Designing a minibinder against shikimate kinase

A lone tyrosine, offering both an aromatic face and a hydroxyl group, marks this binding site on shikimate kinase from Flavobacteriia. The site spans several helices and a glycine-rich loop, and the binder is a helical protein of 66 residues. All structures and outcomes here are computed, not measured, and real binding may differ.

Target sequence: MVEQNVILIGFMGVGKTSLGKKLARKLELDFVDTDEIIEQREGKTISVIFEQQGEGYFRNLELNLIDELLKEKGKSESKVISVGGGLPIYNGLSDKLNALGVTIYLQRPAKELFNRLVNAKEQRPLVKKLKEDELLSYIENTLEIREPVYKQAHFVLDRTQQEVNTILKILEEA

Starting binder: DKELKKIVFKILKKYGFDESEIKAIYRLFQEKLEALGKENFSKKELAKILQNAILQYIIYEYGKNQ

Modelled complex:
Amino acid sequence: MVEQNVILIGFMGVGKTSLGKKLARKLELDFVDTDEIIEQREGKTISVIFEQQGEGYFRNLELNLIDELLKEKGKSESKVISVGGGLPIYNGLSDKLNALGVTIYLQRPAKELFNRLVNAKEQRPLVKKLKEDELLSYIENTLEIREPVYKQAHFVLDRTQQEVNTILKILEEA
Amino acid sequence: DKELKKIVFKILKKYGFDESEIKAIYRLFQEKLEALGKENFSKKELAKILQNAILQYIIYEYGKNQ
Repeated sequence: MVEQNVILIGFMGVGKTSLGKKLARKLELDFVDTDEIIEQREGKTISVIFEQQGEGYFRNLELNLIDELLKEKGKSESKVISVGGGLPIYNGLSDKLNALGVTIYLQRPAKELFNRLVNAKEQRPLVKKLKEDELLSYIENTLEIREPVYKQAHFVLDRTQQEVNTILKILEEA
Repeated sequence: DKELKKIVFKILKKYGFDESEIKAIYRLFQEKLEALGKENFSKKELAKILQNAILQYIIYEYGKNQ
């Protein structure tokens, strides 16, 4: 049994949930997603939280959740934890995540993140069309700001390393 | 400002967002204005801040996966 939490960090759309679920099955650990926990506890989607209470309130919910997980570390079974893309950026949470478990940044180039986002099945055609040029630029600029924080993770994995068996080997040698 | 809110809501409706989405984006927009200060907003600045709020919402809402 892995004795530490495994924490997946990365931009929205990088595939943290899919990879995290596969990793959790292989490690025989529970998989949790911080955005889903927050939505369950609030009884509403994060979009509704933004509307009713604002982004700052949401960032405080993220802080409170991580503080709670830190207090419970070592008292319950370890988990594979996917954190929201903005979570490590605010409230000094990058350091707290490194204390919570083994942190892994799933790195992808901005253009790949853009393509994954643009090709999502649920996107509206009009919104997709109108935002392509601006969306890529926004992702590039946001990633430039965020990546120095993401790279504070214990491990930074490029696309070729973002595979379950590779991560398992990394975790064994850590 | 109630007049700014009406203008922003009309713009967001033309983008094709529904009422719940518009309210979420507008809240993000307001918070960005508050974080930047109160006295210096030209029409160009407001448009850029609104664009950033729209793009933030799109990335969050359309970038979340299973």

Each variant is made from, and compared with, the baseline: the best design so far.

1. Phe17Tyr, Arg27Leu and Tyr62Gln together score far below the baseline. In the starting binder, Arg27 on helix 2 hydrogen-bonds to the backbone of target Glu51, Gln52 and Gln53, Tyr62 rests on target Val127, and Phe17 grazes target Arg124. Leucine cannot replace those hydrogen bonds, but the variant has no reliable predicted placement, so the cause is uncertain.

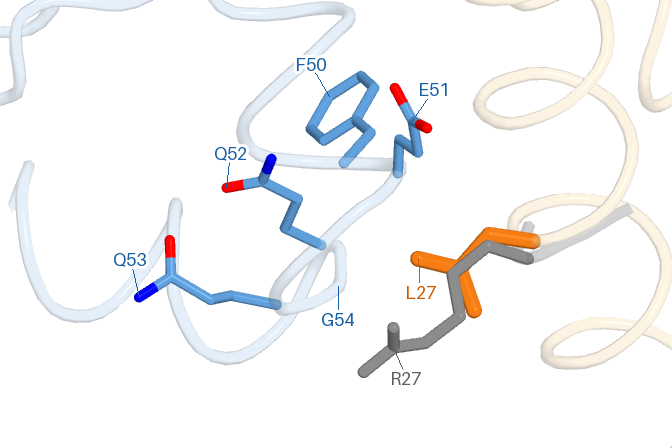
Arg27Leu beside target Phe50 through Gly54, with the old side chain gray, the new one orange and target residues blue. These views use one predicted model apiece and draw its polar contacts as dashes; the description keeps to bonds found in a majority of the models.

2. Tyr15Val scores about level with the baseline and is not kept. On helix 1, tyrosine lies against target Leu130, whereas valine only brushes target Leu126. The ring's contact appears dispensable.

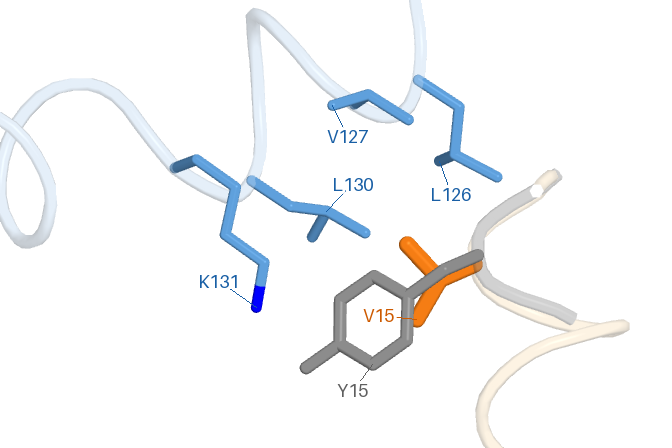
Tyr15Val with target Leu126, Val127, Leu130 and Lys131.

3. Asn52Asp with Gln66Leu makes little difference in silico, so the baseline stays. Binder position 52 remains at the fringe of target Tyr138. The terminal leucine trades glancing contact with target Thr17 and Ser18 for packing against Gly13, Arg116 and Ala120, without evident benefit.

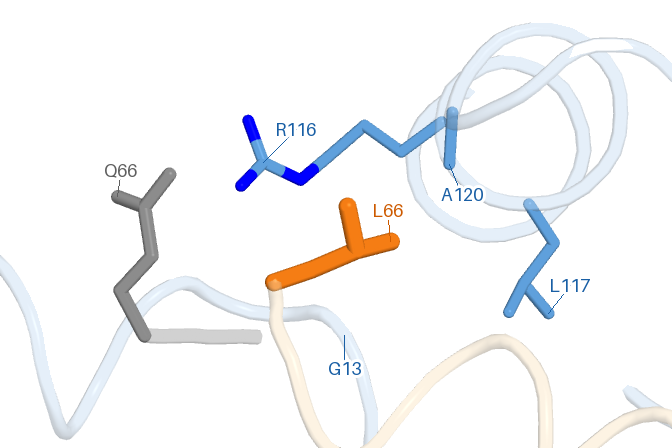
Gln66Leu near target Gly13, Arg116 and Ala120, with the old binder overlaid on the new pose.

4. Asn52His, Glu61Ile and Gly63Phe, all on helix 3, roughly tie with the baseline and are set aside. Phenylalanine replaces glycine's backbone hydrogen bond to target Gly13 with packing against Met12, Gly13 and Leu117, while the other two positions stay peripheral. Binder Lys64 gains a salt bridge to target Glu39, but binder Tyr15 leaves target Leu130. Gains and losses may cancel.

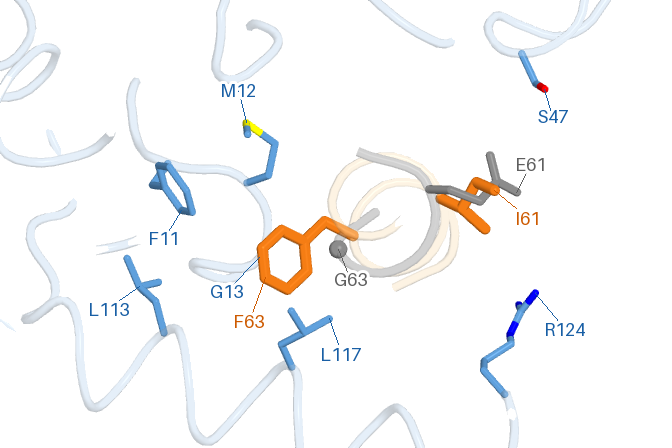
Gly63Phe and Glu61Ile with target Met12, Gly13, Ser47, Leu117 and Arg124.

5. Tyr15Thr is neither favored nor disfavored by the calculation, and tyrosine stays. Like the similarly shaped valine, threonine gives up target Leu130 and just reaches Leu126.

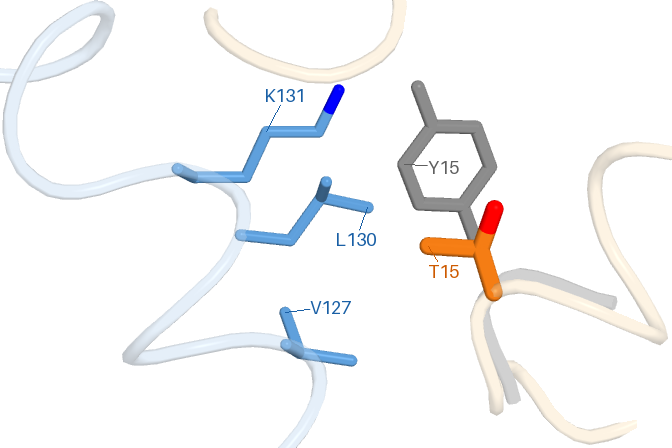
Tyr15Thr beside target Val127, Leu130 and Lys131.

6. Tyr15Gln performs much like the baseline in silico and is not adopted. Glutamine skims target Lys129, binder Leu55 picks up target Leu130, and binder Glu21 loses its salt bridge to target Arg124. Position 15 seems tolerant of both size and polarity.

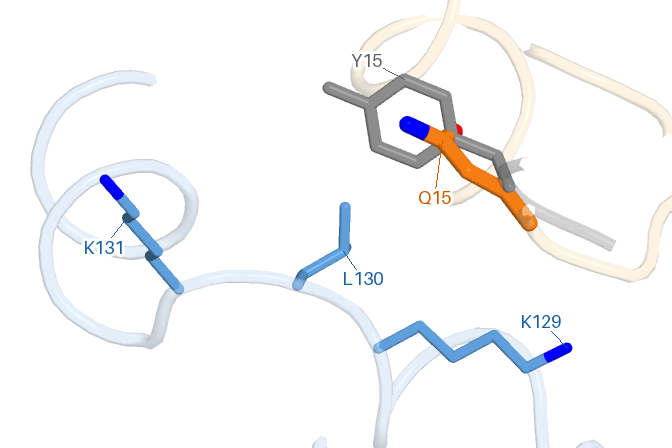
Tyr15Gln beside target Lys129, Leu130 and Lys131.

7. Ile22Thr, Ala24Val and Gln66Asn give a better predicted binder, which becomes the baseline. On helix 2, position 24 shifts from target Glu51 to Ser47 and Phe50, offering them more nonpolar surface. The binder's tail, previously in faint contact, now hydrogen-bonds through the Asn66 backbone to that of target Gly15 and Lys16. Binder position 22 has no lasting contact before or after. Either new interaction could help, but no mutation is tested alone.

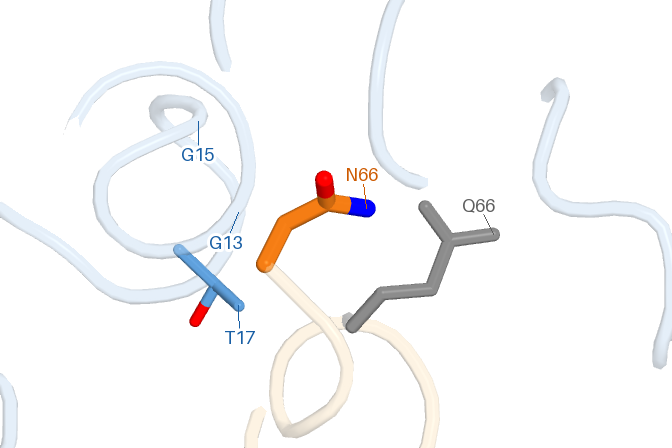
Gln66Asn near target Gly13, Gly15 and Thr17, with the old binder overlaid on the new pose.

8. Lys23Arg plus Gly63Arg underperforms in silico and is dropped. Both arginines add salt bridges, Arg23 to target Glu51 and Arg63 to target Asp35. However, Arg63 also presses on target Met12, which binder Tyr60 no longer covers. Losing that aromatic packing may outweigh the charge pairs, which often contribute little when exposed to water.

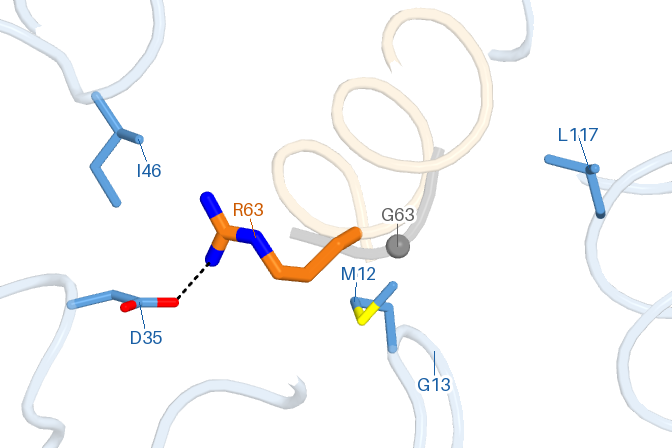
Gly63Arg with target Met12, Gly13, Asp35 and Ile46.

9. With Ile58Val and Ile59Val, the design scores above the baseline, and both mutations carry forward. Each removes one carbon from helix 3. Position 58 keeps target Val127 and Leu130, while position 59 keeps target Phe11 and Tyr138 but releases Met12, Leu117 and Leu135. Binder Leu55 gains target Glu134. Smaller side chains may let the helix sit more comfortably on this largely hydrophobic surface.

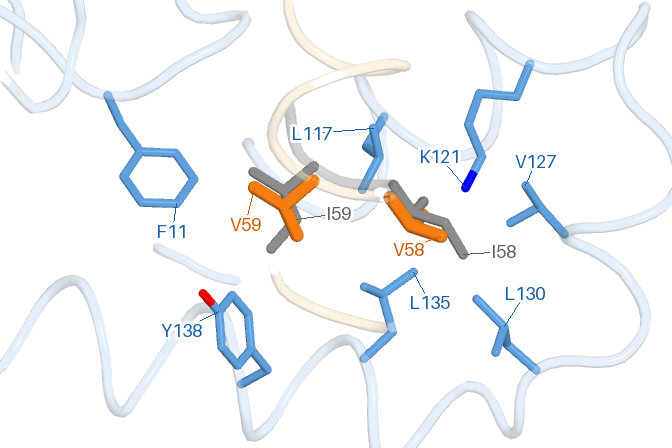
Ile59Val and Ile58Val among target Phe11, Val127, Leu130 and Tyr138.

10. Val24Gln with Glu61Phe is strongly disfavored by the calculation and is discarded. Binder Glu61 had hydrogen-bonded to target Ser47; now Gln24 does, while the phenylalanine lies against target Ile46, Ser47 and Phe50. Binder Tyr60 loses target Ile46, and hydrogen bonds from binder Arg27 to target Gln52 and from binder Gln56 to target Glu55 disappear. Two larger residues may overcrowd this patch.

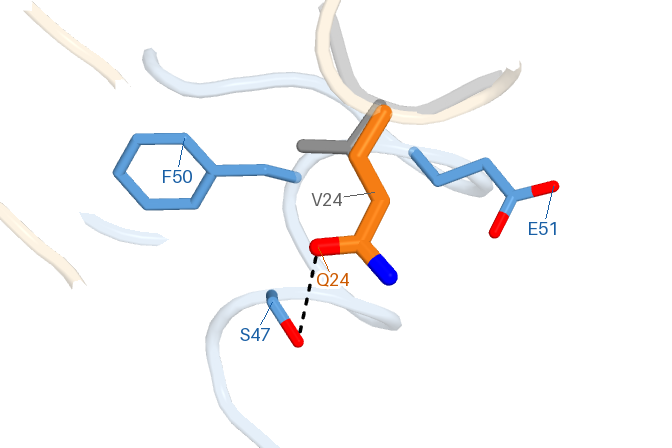
Val24Gln facing target Ser47, Phe50 and Glu51.

11. Arg27Leu, Glu31Lys and Val58Tyr make a much poorer predicted binder, leaving the baseline in place. Leucine forfeits arginine's hydrogen bonds to the target backbone. Lysine might seem a better neighbor for target Glu55, yet it makes no stable contact, whereas binder Glu31 bonded to that residue's backbone despite their like charges. Tyrosine retains target Val127 but exchanges Leu130 for Leu135. The lost hydrogen bonds are a plausible cause, though added bulk may contribute.

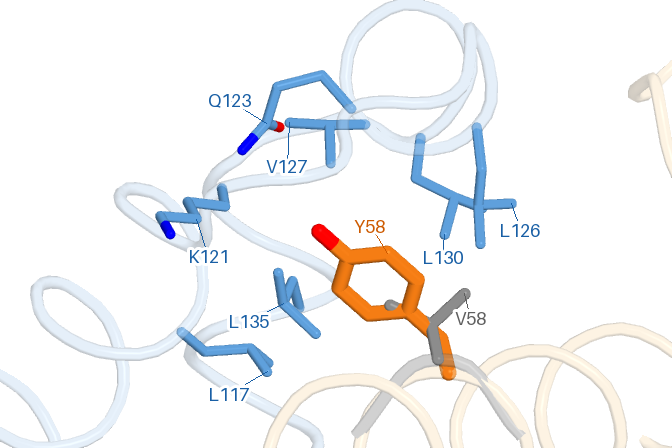
Val58Tyr with target Val127, Leu130 and Leu135.

12. Glu21Leu, Glu31Gln and Val58Leu underperform by a wide margin in silico, and none is retained. In the baseline, Glu21 brushes target Leu126, Glu31 bonds to the backbone of target Glu55, and Val58 sits against target Val127 and Leu130. The variant cannot be placed with confidence, so its contacts offer no explanation.

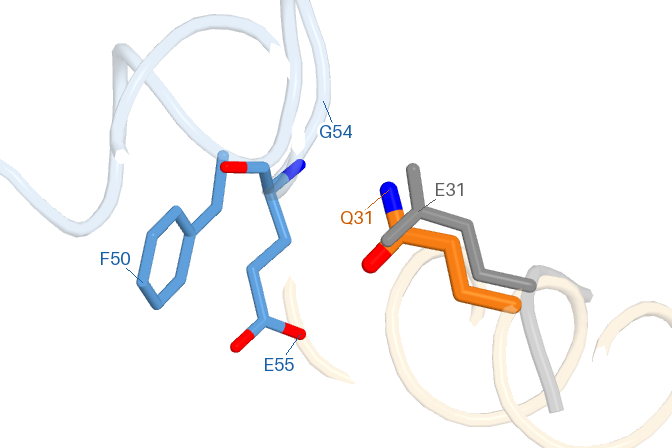
Glu31Gln near target Phe50, Gly54 and Glu55.

13. Tyr62Ala outperforms the baseline in silico and replaces it. The tyrosine on helix 3 touched target Lys121, Arg124, Leu126 and Val127; alanine meets only Gln123. Meanwhile binder Phe17, Leu55 and Val58 gain target Lys129, Leu130 and Leu126, respectively, although binder Tyr15 loses its packing. This single mutation earns the credit, perhaps because removing the ring lets its neighbors settle closer.

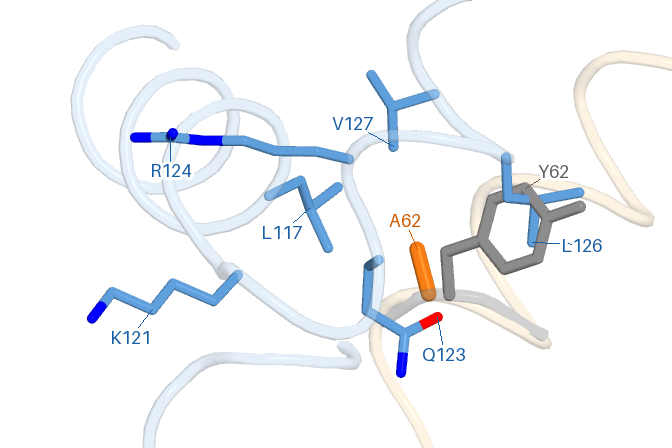
Tyr62Ala with target Lys121, Gln123, Arg124, Leu126 and Val127.

14. The combination of Phe17Tyr, Asn52Met and Gln56Asn scores below the baseline and is left behind. Binder loop position 17 keeps target Leu126 and Lys129, and methionine adds packing against target Tyr138. Asparagine, one carbon shorter than glutamine, loses the hydrogen bond to target Glu55, which may explain the decline.

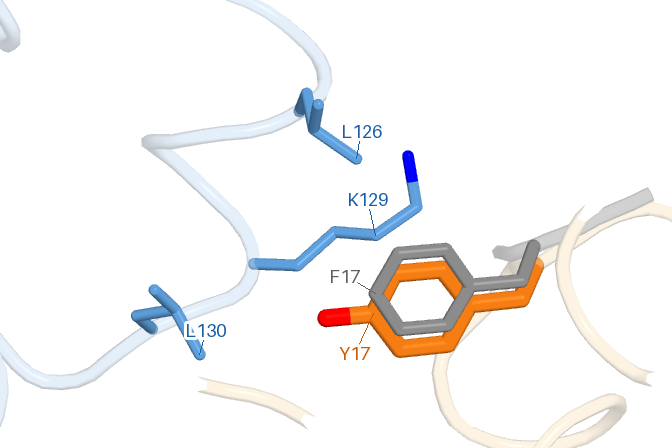
Phe17Tyr beside target Leu126, Lys129 and Leu130.

15. Tyr15His leaves the prediction essentially unchanged, and the baseline stands. By now tyrosine only grazes target Lys129 and Leu130, and histidine grazes Lys129, so there seems little to lose.

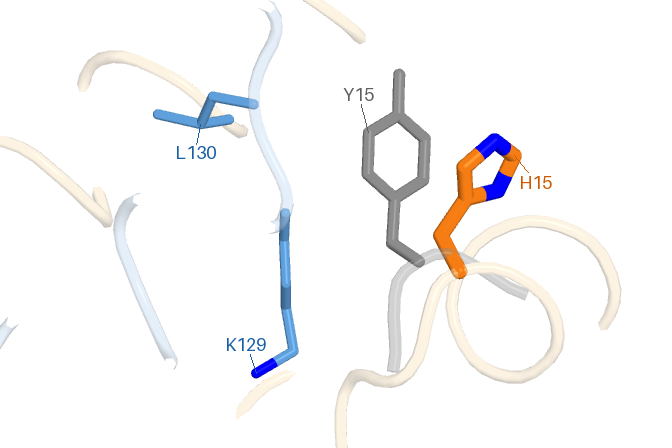
Tyr15His near target Lys129 and Leu130.

16. Gln51Leu and Ile54Ala are favored by the calculation, and both are kept. On helix 3, leucine replaces a hydrogen bond to target Glu134 with packing against it. Alanine nestles against target Leu130, which isoleucine hardly reached. Binder Tyr15 and Phe17 also close in on that leucine, and binder Gly16 gains a backbone hydrogen bond to target Lys129. Less bulk may again allow a closer fit, though the two mutations' effects cannot be separated.

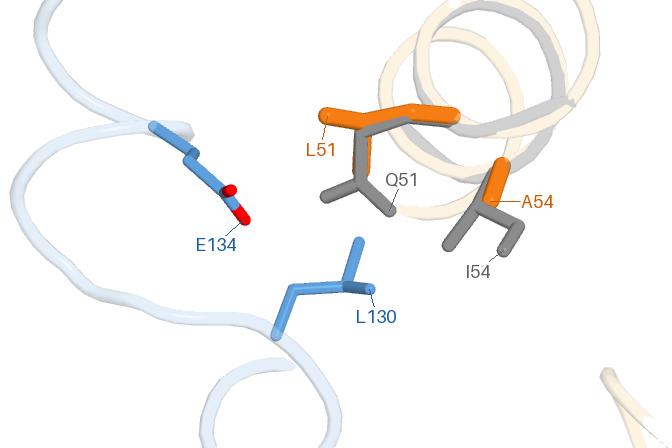
Gln51Leu and Ile54Ala with target Leu130 and Glu134.

Variant 16 is the best design overall, scoring far above the start with a confidently predicted interface. It carries Ile22Thr, Ala24Val, Gln51Leu, Ile54Ala, Ile58Val, Ile59Val, Tyr62Ala and Gln66Asn.

Final binder: DKELKKIVFKILKKYGFDESETKVIYRLFQEKLEALGKENFSKKELAKILLNAALQYVVYEAGKNN

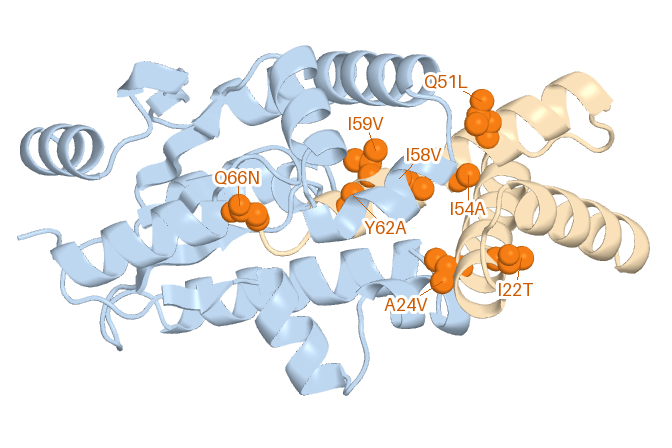
The final complex, with the target pale blue, the binder pale orange and side chains that differ from the start as orange spheres.

The predictions favor compact nonpolar side chains along binder helix 3. Ala54, Val58, Val59 and Ala62, together with Leu51 and Leu55, fit the target surface around Phe11, Gln123, Val127, Leu130, Glu134 and Tyr138. Binder Val24, Leu28 and Tyr60 cover target Phe50, with Tyr60 also reaching target Met12 and Ile46.

On the polar side, the favored designs preserve specific hydrogen bonds: binder Arg27 and Glu31 to the target backbone between Glu51 and Glu55, binder Gln56 to target Glu55, and binder Glu61 to target Ser47. Binder Gly63 and Asn66 meet the target's glycine-rich loop backbone to backbone, while binder position 15 tolerates every replacement tried.

The calculations argue against removing the side-chain hydrogen bonds, crowding target Ser47, enlarging binder position 58, or adding salt bridges at the expense of packing, although each warning comes from combined mutations. The clearest single lesson is at binder position 62, where a small side chain gives a better predicted binder than a large one that touches more of the target.